Scientist: This site on the DUF2493 domain-containing protein mixes acidic and basic side chains with exposed hydrophobic ones. How does a 63-residue minibinder cover the oily patches while satisfying the charges beside them?

The target is: MHIGFTGSQGGMTGAQKKVVQKLFESLTLKYPEEGIYLHHGDCVGADTEAHEMARAVGFLIFGHPPSNDSKRAFCEFDEVEEPYDYLYRNTRIVKSCEILIAAPKEYSERVRSGTWSTIRRGRKYKKKVLVVLPDGSVHKDGMLI

The starting binder is: MSAGEPRTPRDRRRARYAERMRAQGRTVRFPDSDDPTLAKLREYRRRLAREAPAELRALVRLL

In silico complex, binder last:
Amino acid sequence: MHIGFTGSQGGMTGAQKKVVQKLFESLTLKYPEEGIYLHHGDCVGADTEAHEMARAVGFLIFGHPPSNDSKRAFCEFDEVEEPYDYLYRNTRIVKSCEILIAAPKEYSERVRSGTWSTIRRGRKYKKKVLVVLPDGSVHKDGMLI
Amino acid sequence: MSAGEPRTPRDRRRARYAERMRAQGRTVRFPDSDDPTLAKLREYRRRLAREAPAELRALVRLL
């Protein structure tokens, strides 16, 4: 099972972290007999936080490093691919996953947000997209769940 | 020495990444499948799947 993650380089709120933790635990229940990979971009902030939560519940990590190292966390991966520029790297995360979990710092869509740009790609490629807003509310396909 | 050659696509990706990181002065690690910590995490995951609270089971239906 392959789960994509995207979030802010500024990190997640406490409410977002609690919800992402519960989502990861629920995925363990849904897929109890198979390996679960978390795909993330190796950035400081939310990617690192999600990385640690995923490790704690026994997920494997697939790293998608950017070619620009300025904001890299240098997490340890179980698998990793070649570095690419941010836009292509984010597209590869989306294409590699069946479910995309996004934790944006903004409540509404932003043109100049990497997290919202990745959410748009997830929707374009018909992936299940779960948006965890800063208050911890979860939206699936734009609807509160 | 030929025993050190990467055998799978995963092992080749790991080797290329490690070489790139070494060229930047960084040493990287990949978890060993025999690591006792990984075995403990797999056991925790199986237990969670068996004993999960109703809240988590409700979330499964939304995924």
């Amino acid at each position: 099972m392959h789960i994509g993650f995207t979030g802010s380089q500024g990190g997640m709120t406490g409410a977002q972290k609690k919800v992402v933790q519960k989502l990861f635990e629920s995925l363990t229940l849904k897929y109890p007999e198979e390996g679960i990979y978390l795909h993330h971009g190796d950035c400081v902030g939310a990617d690192t936080e999600a990385h640690e939560m995923a490790r704690a519940v026994g997920f494997l990590i697939f790293g998608h490093p950017p070619s620009n190292d300025s904001k890299r966390a240098f997490c340890e991966f179980d698998e990793v691919e070649e570095p690419y520029d941010y836009l292509y790297r984010n597209t590869r995360i989306v294409k590699s996953c069946e479910i995309l979990i996004a934790a944006p710092k903004e409540y509404s869509e932003r043109v100049r947000s990497g997290t919202w740009s990745t959410i748009r790609r997830g929707r374009k490629y018909k992936k299940k997209v779960l948006v965890v807003l800063p208050d911890g509310s979860v939206h699936k396909d734009g609807m509160l769940i | 020495m030929s025993a050190g050659e990467p055998r799978t696509p995963r092992d080749r990706r790991r080797a290329r990444y490690a070489e790139r990181m070494r060229a930047q002065g960084r040493t990287v690690r990949f978890p060993d499948s025999d690591d006792p910590t990984l075995a403990k995490l797999r056991e925790y995951r199986r237990r969670l799947a068996r004993e999960a609270p109703a809240e988590l089971r409700a979330l499964v239906r939304l995924l």

Colleague: We can compare each mutant with the parent, the best design so far. Every structure and binding verdict here comes from computation rather than experiment.

Scientist: Binder Arg14 hydrogen-bonds to the target's Asp78 backbone, Leu48 lies against target Glu25 and Thr28, and Leu63 meets target Ser26, Leu27 and Lys30. Is binding impaired by R14H/L48R/L63Q?

Colleague: Yes, severely, the prediction says, and no reliable pose emerges. Making two interface leucines polar may cost hydrophobic contact, but no single replacement can be blamed.

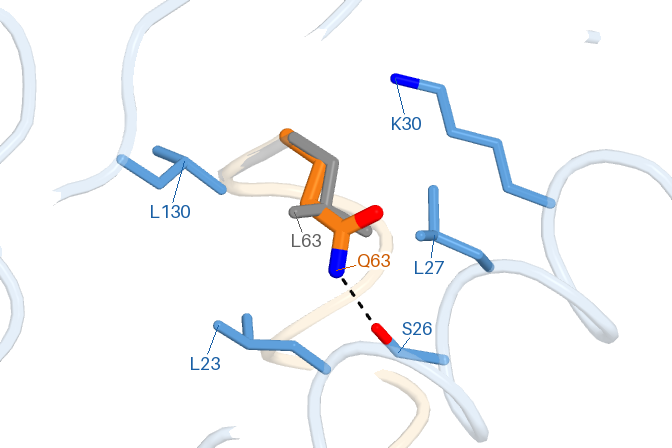
L63Q near target Leu23, Ser26 and Leu27, with the old side chain gray, the new one orange and target residues blue. In every panel, a dashed line is a polar contact in that particular model; the text counts only contacts that most of the models share.

Scientist: Binder Arg13 forms a salt bridge with target Glu79, while Gln24 grazes target Asp69. What is the impact of R13N/Q24A?

Colleague: Predicted binding is about the same, so the parent stays. Asn13 brushes target Val80 and Ala24 has no lasting contact, suggesting that salt bridge is dispensable.

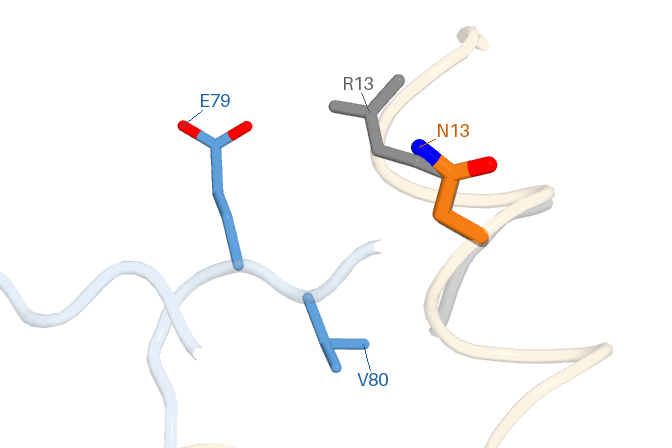
R13N near target Glu79 and Val80.

Scientist: Binder Pro31, in a loop, rests on target Asp78. Should P31H be considered a downgrade?

Colleague: No, a predicted lateral move, and it is not kept. His31 only skims target Glu76 and Asp78, perhaps offset by polar contacts gained along the binder's first helix.

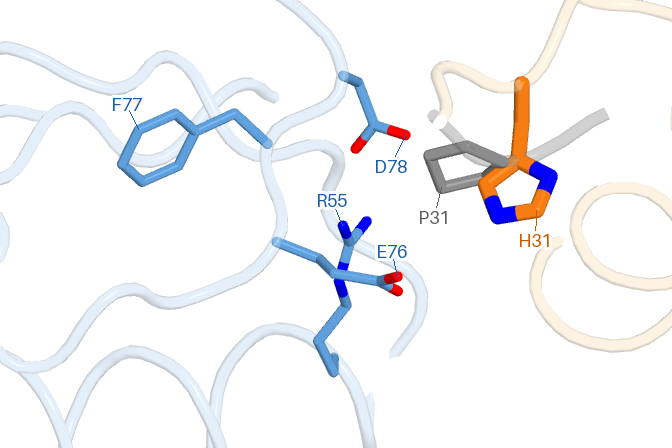
P31H near target Glu76, Phe77 and Asp78.

Scientist: Binder Arg20 pairs with target Glu82 and touches Pro83. True or false: R20K changes binding very little.

Colleague: True, as modelled, and the parent stands. Lys20 keeps the salt bridge, so the positive charge may be enough.

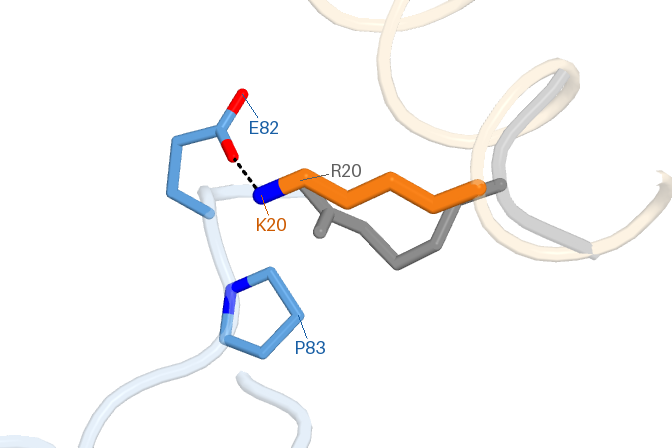
R20K near target Glu82 and Pro83.

Scientist: In the binder's second helix, Leu41 touches target Ala56 and Glu51 has no steady partner. Arg13 still pairs with target Glu79. Does R13N/L41N/E51D impair binding?

Colleague: Not at all; predicted binding is enhanced, and this becomes the parent. Asn41 hydrogen-bonds to the target's Arg55 backbone, and binder Leu38 settles against that residue. Asn13 and Asp51 touch little or nothing. An amide satisfying exposed backbone plausibly helps, though L41N is not isolated.

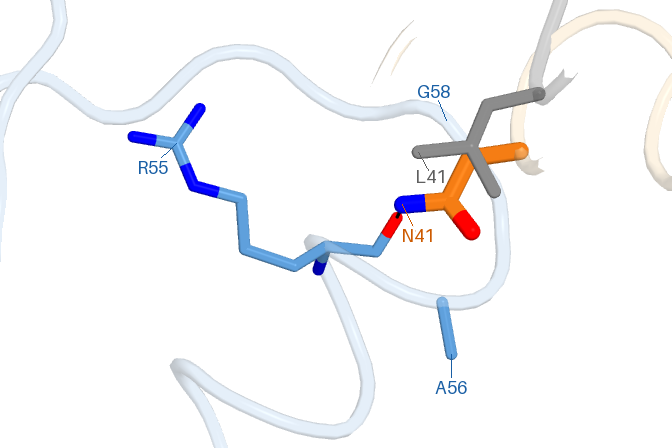
L41N near target Arg55, Ala56 and Gly58.

Scientist: In this parent, Gln24 hydrogen-bonds to target Asp69. How does Q24H affect binding strength?

Colleague: Predicted strength falls sharply. His24 holds no steady contact. Since alanine is tolerated in the starting background, either the bond matters more now or the ring fits poorly.

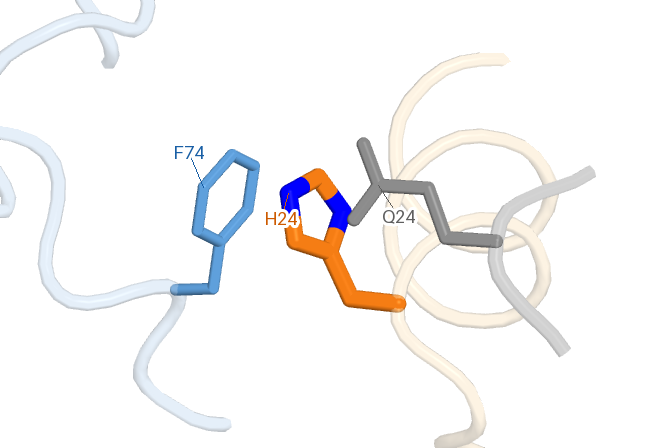
Q24H near target Phe74, with the old binder laid onto the new pose.

Scientist: Binder Tyr17 hydrogen-bonds to target Arg72 and covers Phe77 and Val80. Binder Arg45 touches target Thr28 and Ile36 and bonds to the Tyr31 and Glu34 backbones. Is Y17L/R45Q a downgrade?

Colleague: Yes, a large predicted one, with no dependable pose. Leucine lacks tyrosine's ring and hydroxyl, and glutamine lacks arginine's reach and charge; either loss could matter.

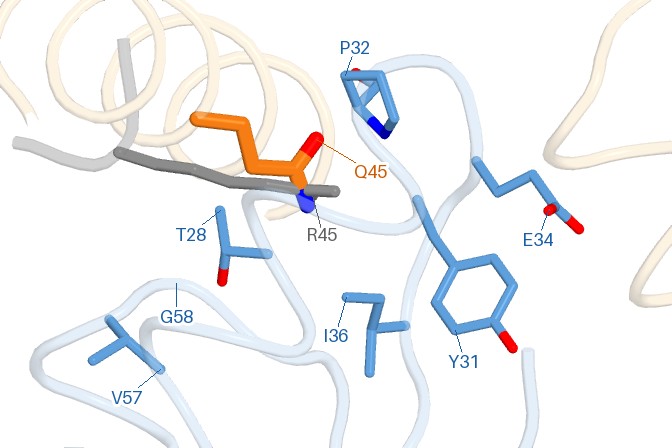
R45Q near target Thr28, Tyr31, Glu34 and Ile36.

Scientist: The binder's loop residue Arg26 lies against target Phe74. True or false: R26Y makes little difference.

Colleague: False; modelled binding deteriorates greatly, and placement becomes uncertain. Arginine may offer that ring a cation–π interaction, which tyrosine cannot.

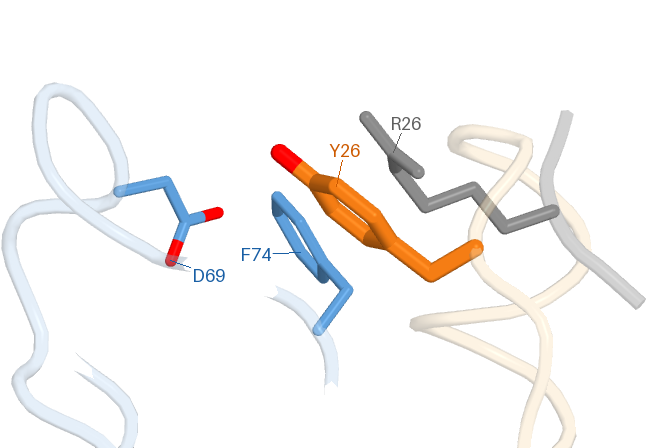
R26Y laid onto the parent's pose, near target Asp69 and Phe74.

Scientist: R26M/V60Y replaces that arginine along with third-helix Val60, which touches target Ser26, Leu29 and Lys30. Is binding impaired?

Colleague: Yes, heavily in the prediction, leaving no trustworthy pose. Methionine also removes the charge by target Phe74, and tyrosine may crowd the target helix.

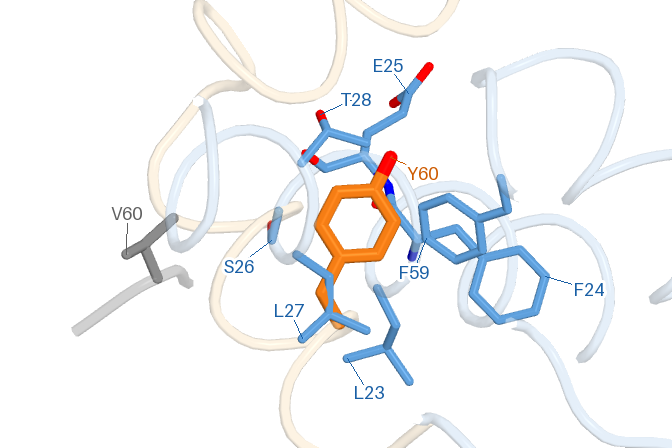
V60Y laid onto the parent's pose, near target Leu23, Ser26 and Leu27.

Scientist: What is the impact of V60A, which shortens that same valine?

Colleague: Computed binding strength increases, giving a new parent. Ala60 touches only target Ser26, while binder Leu63 leaves that serine for target Leu23 and Leu130. The smaller residue may let the terminal leucine reach a more hydrophobic seat.

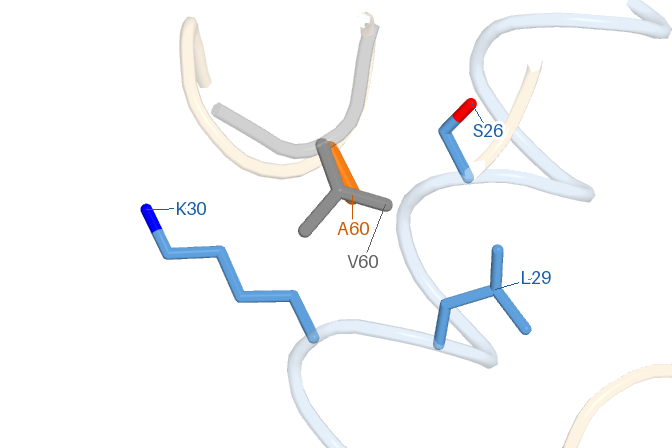
V60A near target Ser26, Leu29 and Lys30.

Scientist: Binder Leu38 touches target Arg55, Leu56 meets target Lys22, Glu25 and Ser26, and Ala60 shares that serine. Would L38A/L56Q/A60M count as a downgrade?

Colleague: Yes, a steep one by prediction, without a settled pose. Lost leucine packing and renewed bulk at position 60 are both plausible causes.

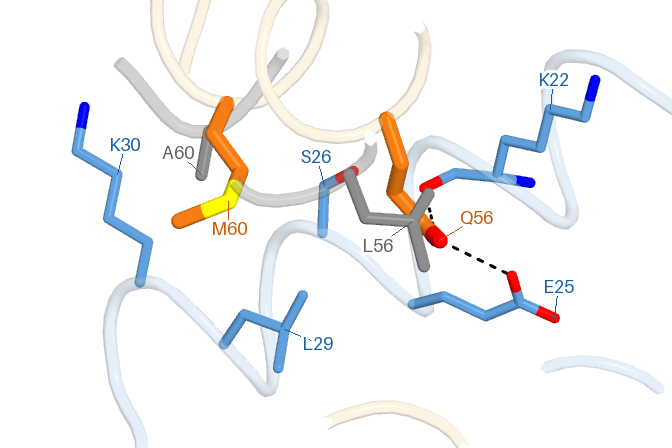
L56Q/A60M near target Lys22, Glu25 and Ser26.

Scientist: Binder Phe30 covers target Phe77, Asp78 and Val80. Binder Leu63 nestles among target Leu23, Leu27 and Leu130, its backbone bonding to Lys30 and Lys128. True or false: F30M/L63Y changes little.

Colleague: False; expected binding is far weaker, and the pose is unresolved. Methionine may cover less surface, or tyrosine may overfill the leucine cluster.

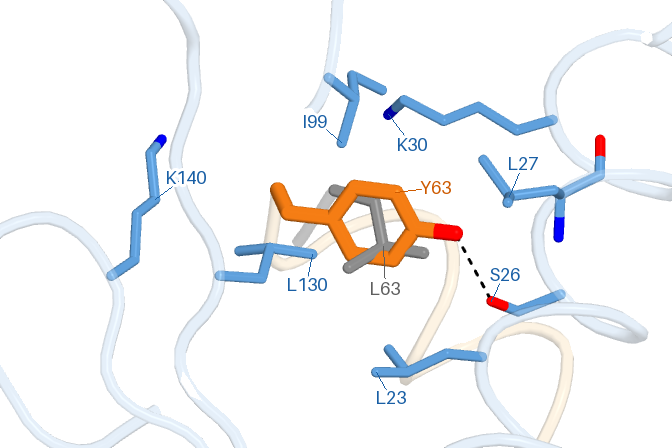
L63Y near target Leu23, Leu27 and Leu130.

Scientist: At those same two contacts, does F30Y/L63F impair binding?

Colleague: Yes, the predicted loss is large, again with no credible pose. A ring may not suit position 63, but both mutants also replace binder Phe30, so the cause stays open.

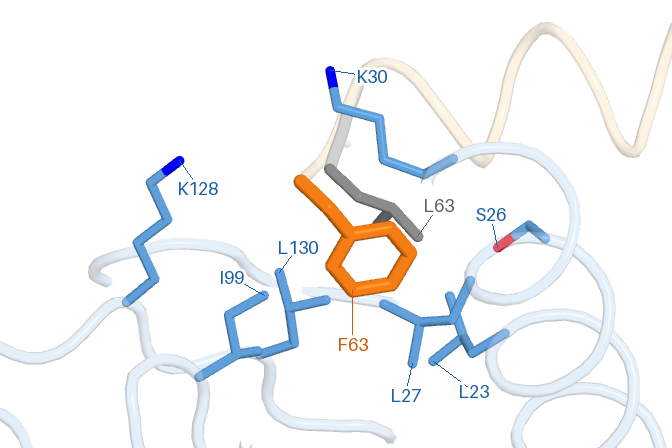
L63F near target Leu23, Leu27 and Leu130.

Scientist: Binder Arg10 touches target Glu79, Pro31 touches target Glu76, and Phe30 covers the target's Phe77 patch. What does R10H/F30L/P31Y do?

Colleague: Predicted binding strength drops greatly, and the pose shifts. His10 meets target Glu34 and Gly35, Leu30 meets target Tyr37, and the new Tyr31 meets target Tyr37 and Leu60. Binder Arg14, Arg16 and Tyr17 lose their former polar partners, which the new contacts apparently cannot replace.

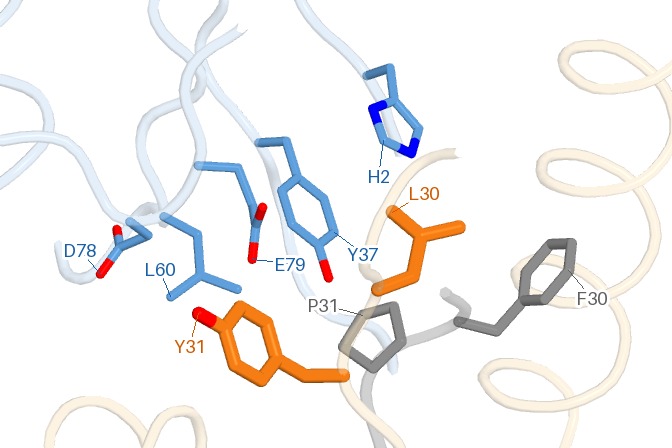
F30L/P31Y near target Tyr37 and Leu60, with the old binder laid onto the new pose.

Scientist: R10Y/N41E/L62I alters that same Arg10; Asn41, which bonds to the target's Arg55 backbone; and Leu62, which meets target Lys140 and Ile145. Is it a downgrade?

Colleague: Yes, a major one as computed, with no clear placement. Glutamate cannot donate a hydrogen bond as asparagine does, though the other replacements may contribute.

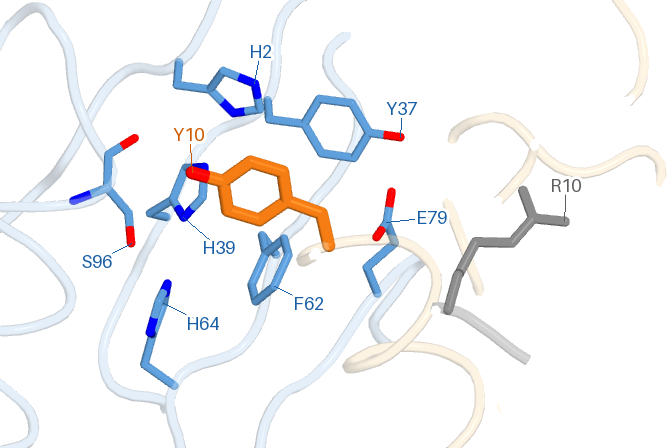
R10Y laid onto the parent's pose, near target Tyr37, His39 and Glu79.

Scientist: In the binder's second helix, Asp35 has no stable contact and Ala49 grazes target Thr28, Leu29 and Pro32. True or false: D35A/A49E changes little.

Colleague: False; predicted binding improves, and both replacements carry forward. Ala35 has no steady partner and Glu49 only brushes target Leu29, so their contacts don't explain it. Binder Asp34 now touches target Leu60 and approaches Asp78; removing its acidic neighbour might ease that repulsion.

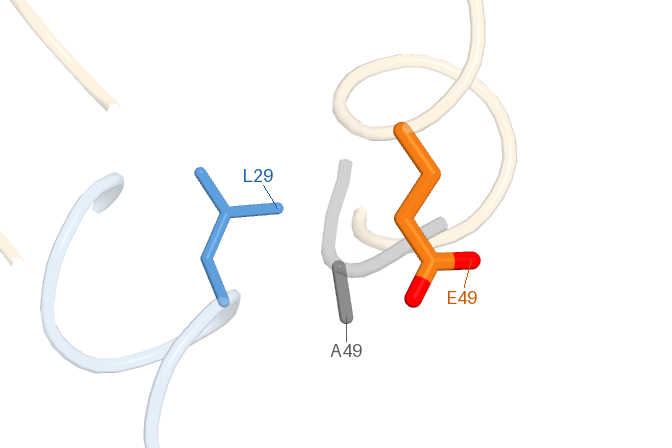
A49E near target Leu29, with the old binder laid onto the new pose.

Scientist: Binder Arg20 pairs with target Glu82, Arg26 rests on target Phe74, and Leu56 spans target Lys22, Glu25, Ser26 and Leu29. Is binding impaired by R20L/R26Q/L56F?

Colleague: Yes, it is predicted to weaken. Leu20 merely skims target Pro83, Gln26 has no firm contact, and Phe56 keeps only its packing against target Lys22 and backbone bond to Ser26. Lost charge and lost packing may both count.

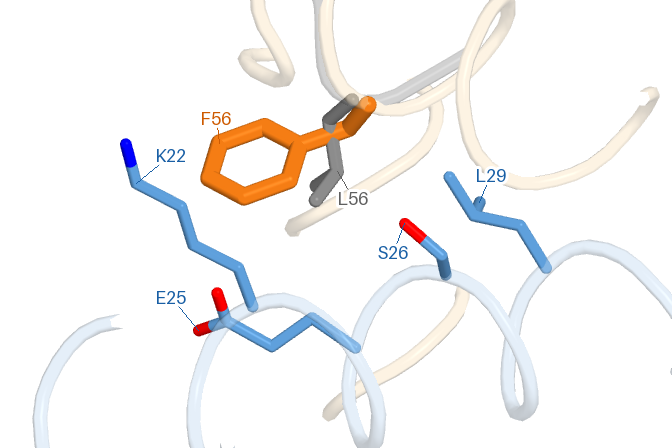
L56F near target Lys22, Glu25, Ser26 and Leu29.

Scientist: Which design comes out best?

Colleague: The one carrying R13N/D35A/L41N/A49E/E51D/V60A, with a confidently modelled interface and far better predicted binding than the start.

Its sequence is: MSAGEPRTPRDRNRARYAERMRAQGRTVRFPDSDAPTLAKNREYRRRLERDAPAELRALARLL

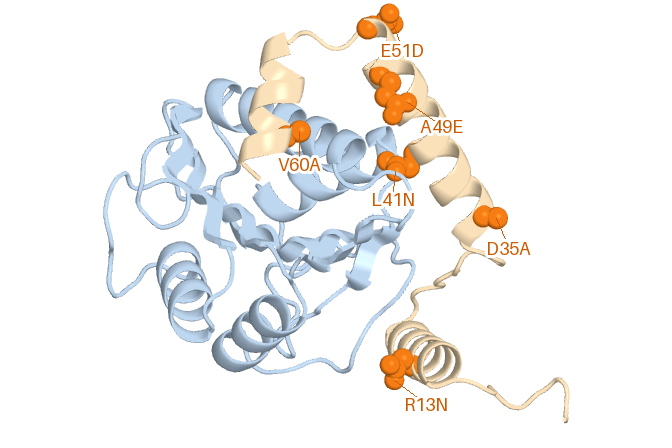
The final complex, with the target pale blue, the binder pale orange and side chains that differ from the start as orange spheres.

Scientist: What does this target want from a binder?

Colleague: The predictions favor a positively charged first helix, with Arg10, Arg16 and Arg20 facing target Glu79 and Glu82, and Arg14 bonding to target backbone. Lysine also serves at position 20. Aromatic binder residues Tyr17 and Phe30 cover target Phe77 and Val80, and binder Arg26 lies on target Phe74.

In the second helix they favor hydrogen bonding: Asn41 ends up bonded to target Thr28 and the Val57 backbone, with binder Tyr44 and Arg45 adding polar contacts. Binder leucines 48, 56, 59, 62 and 63 supply packing, while a small residue at 60 appears to help Leu63 reach the target's leucines.

They disfavor histidine at binder position 24 and tyrosine at 26. Less certainly, because those replacements come in combinations, they argue against bulk at 60, an acid at 41, and giving up binder Tyr17, Phe30, Leu56 or Leu63.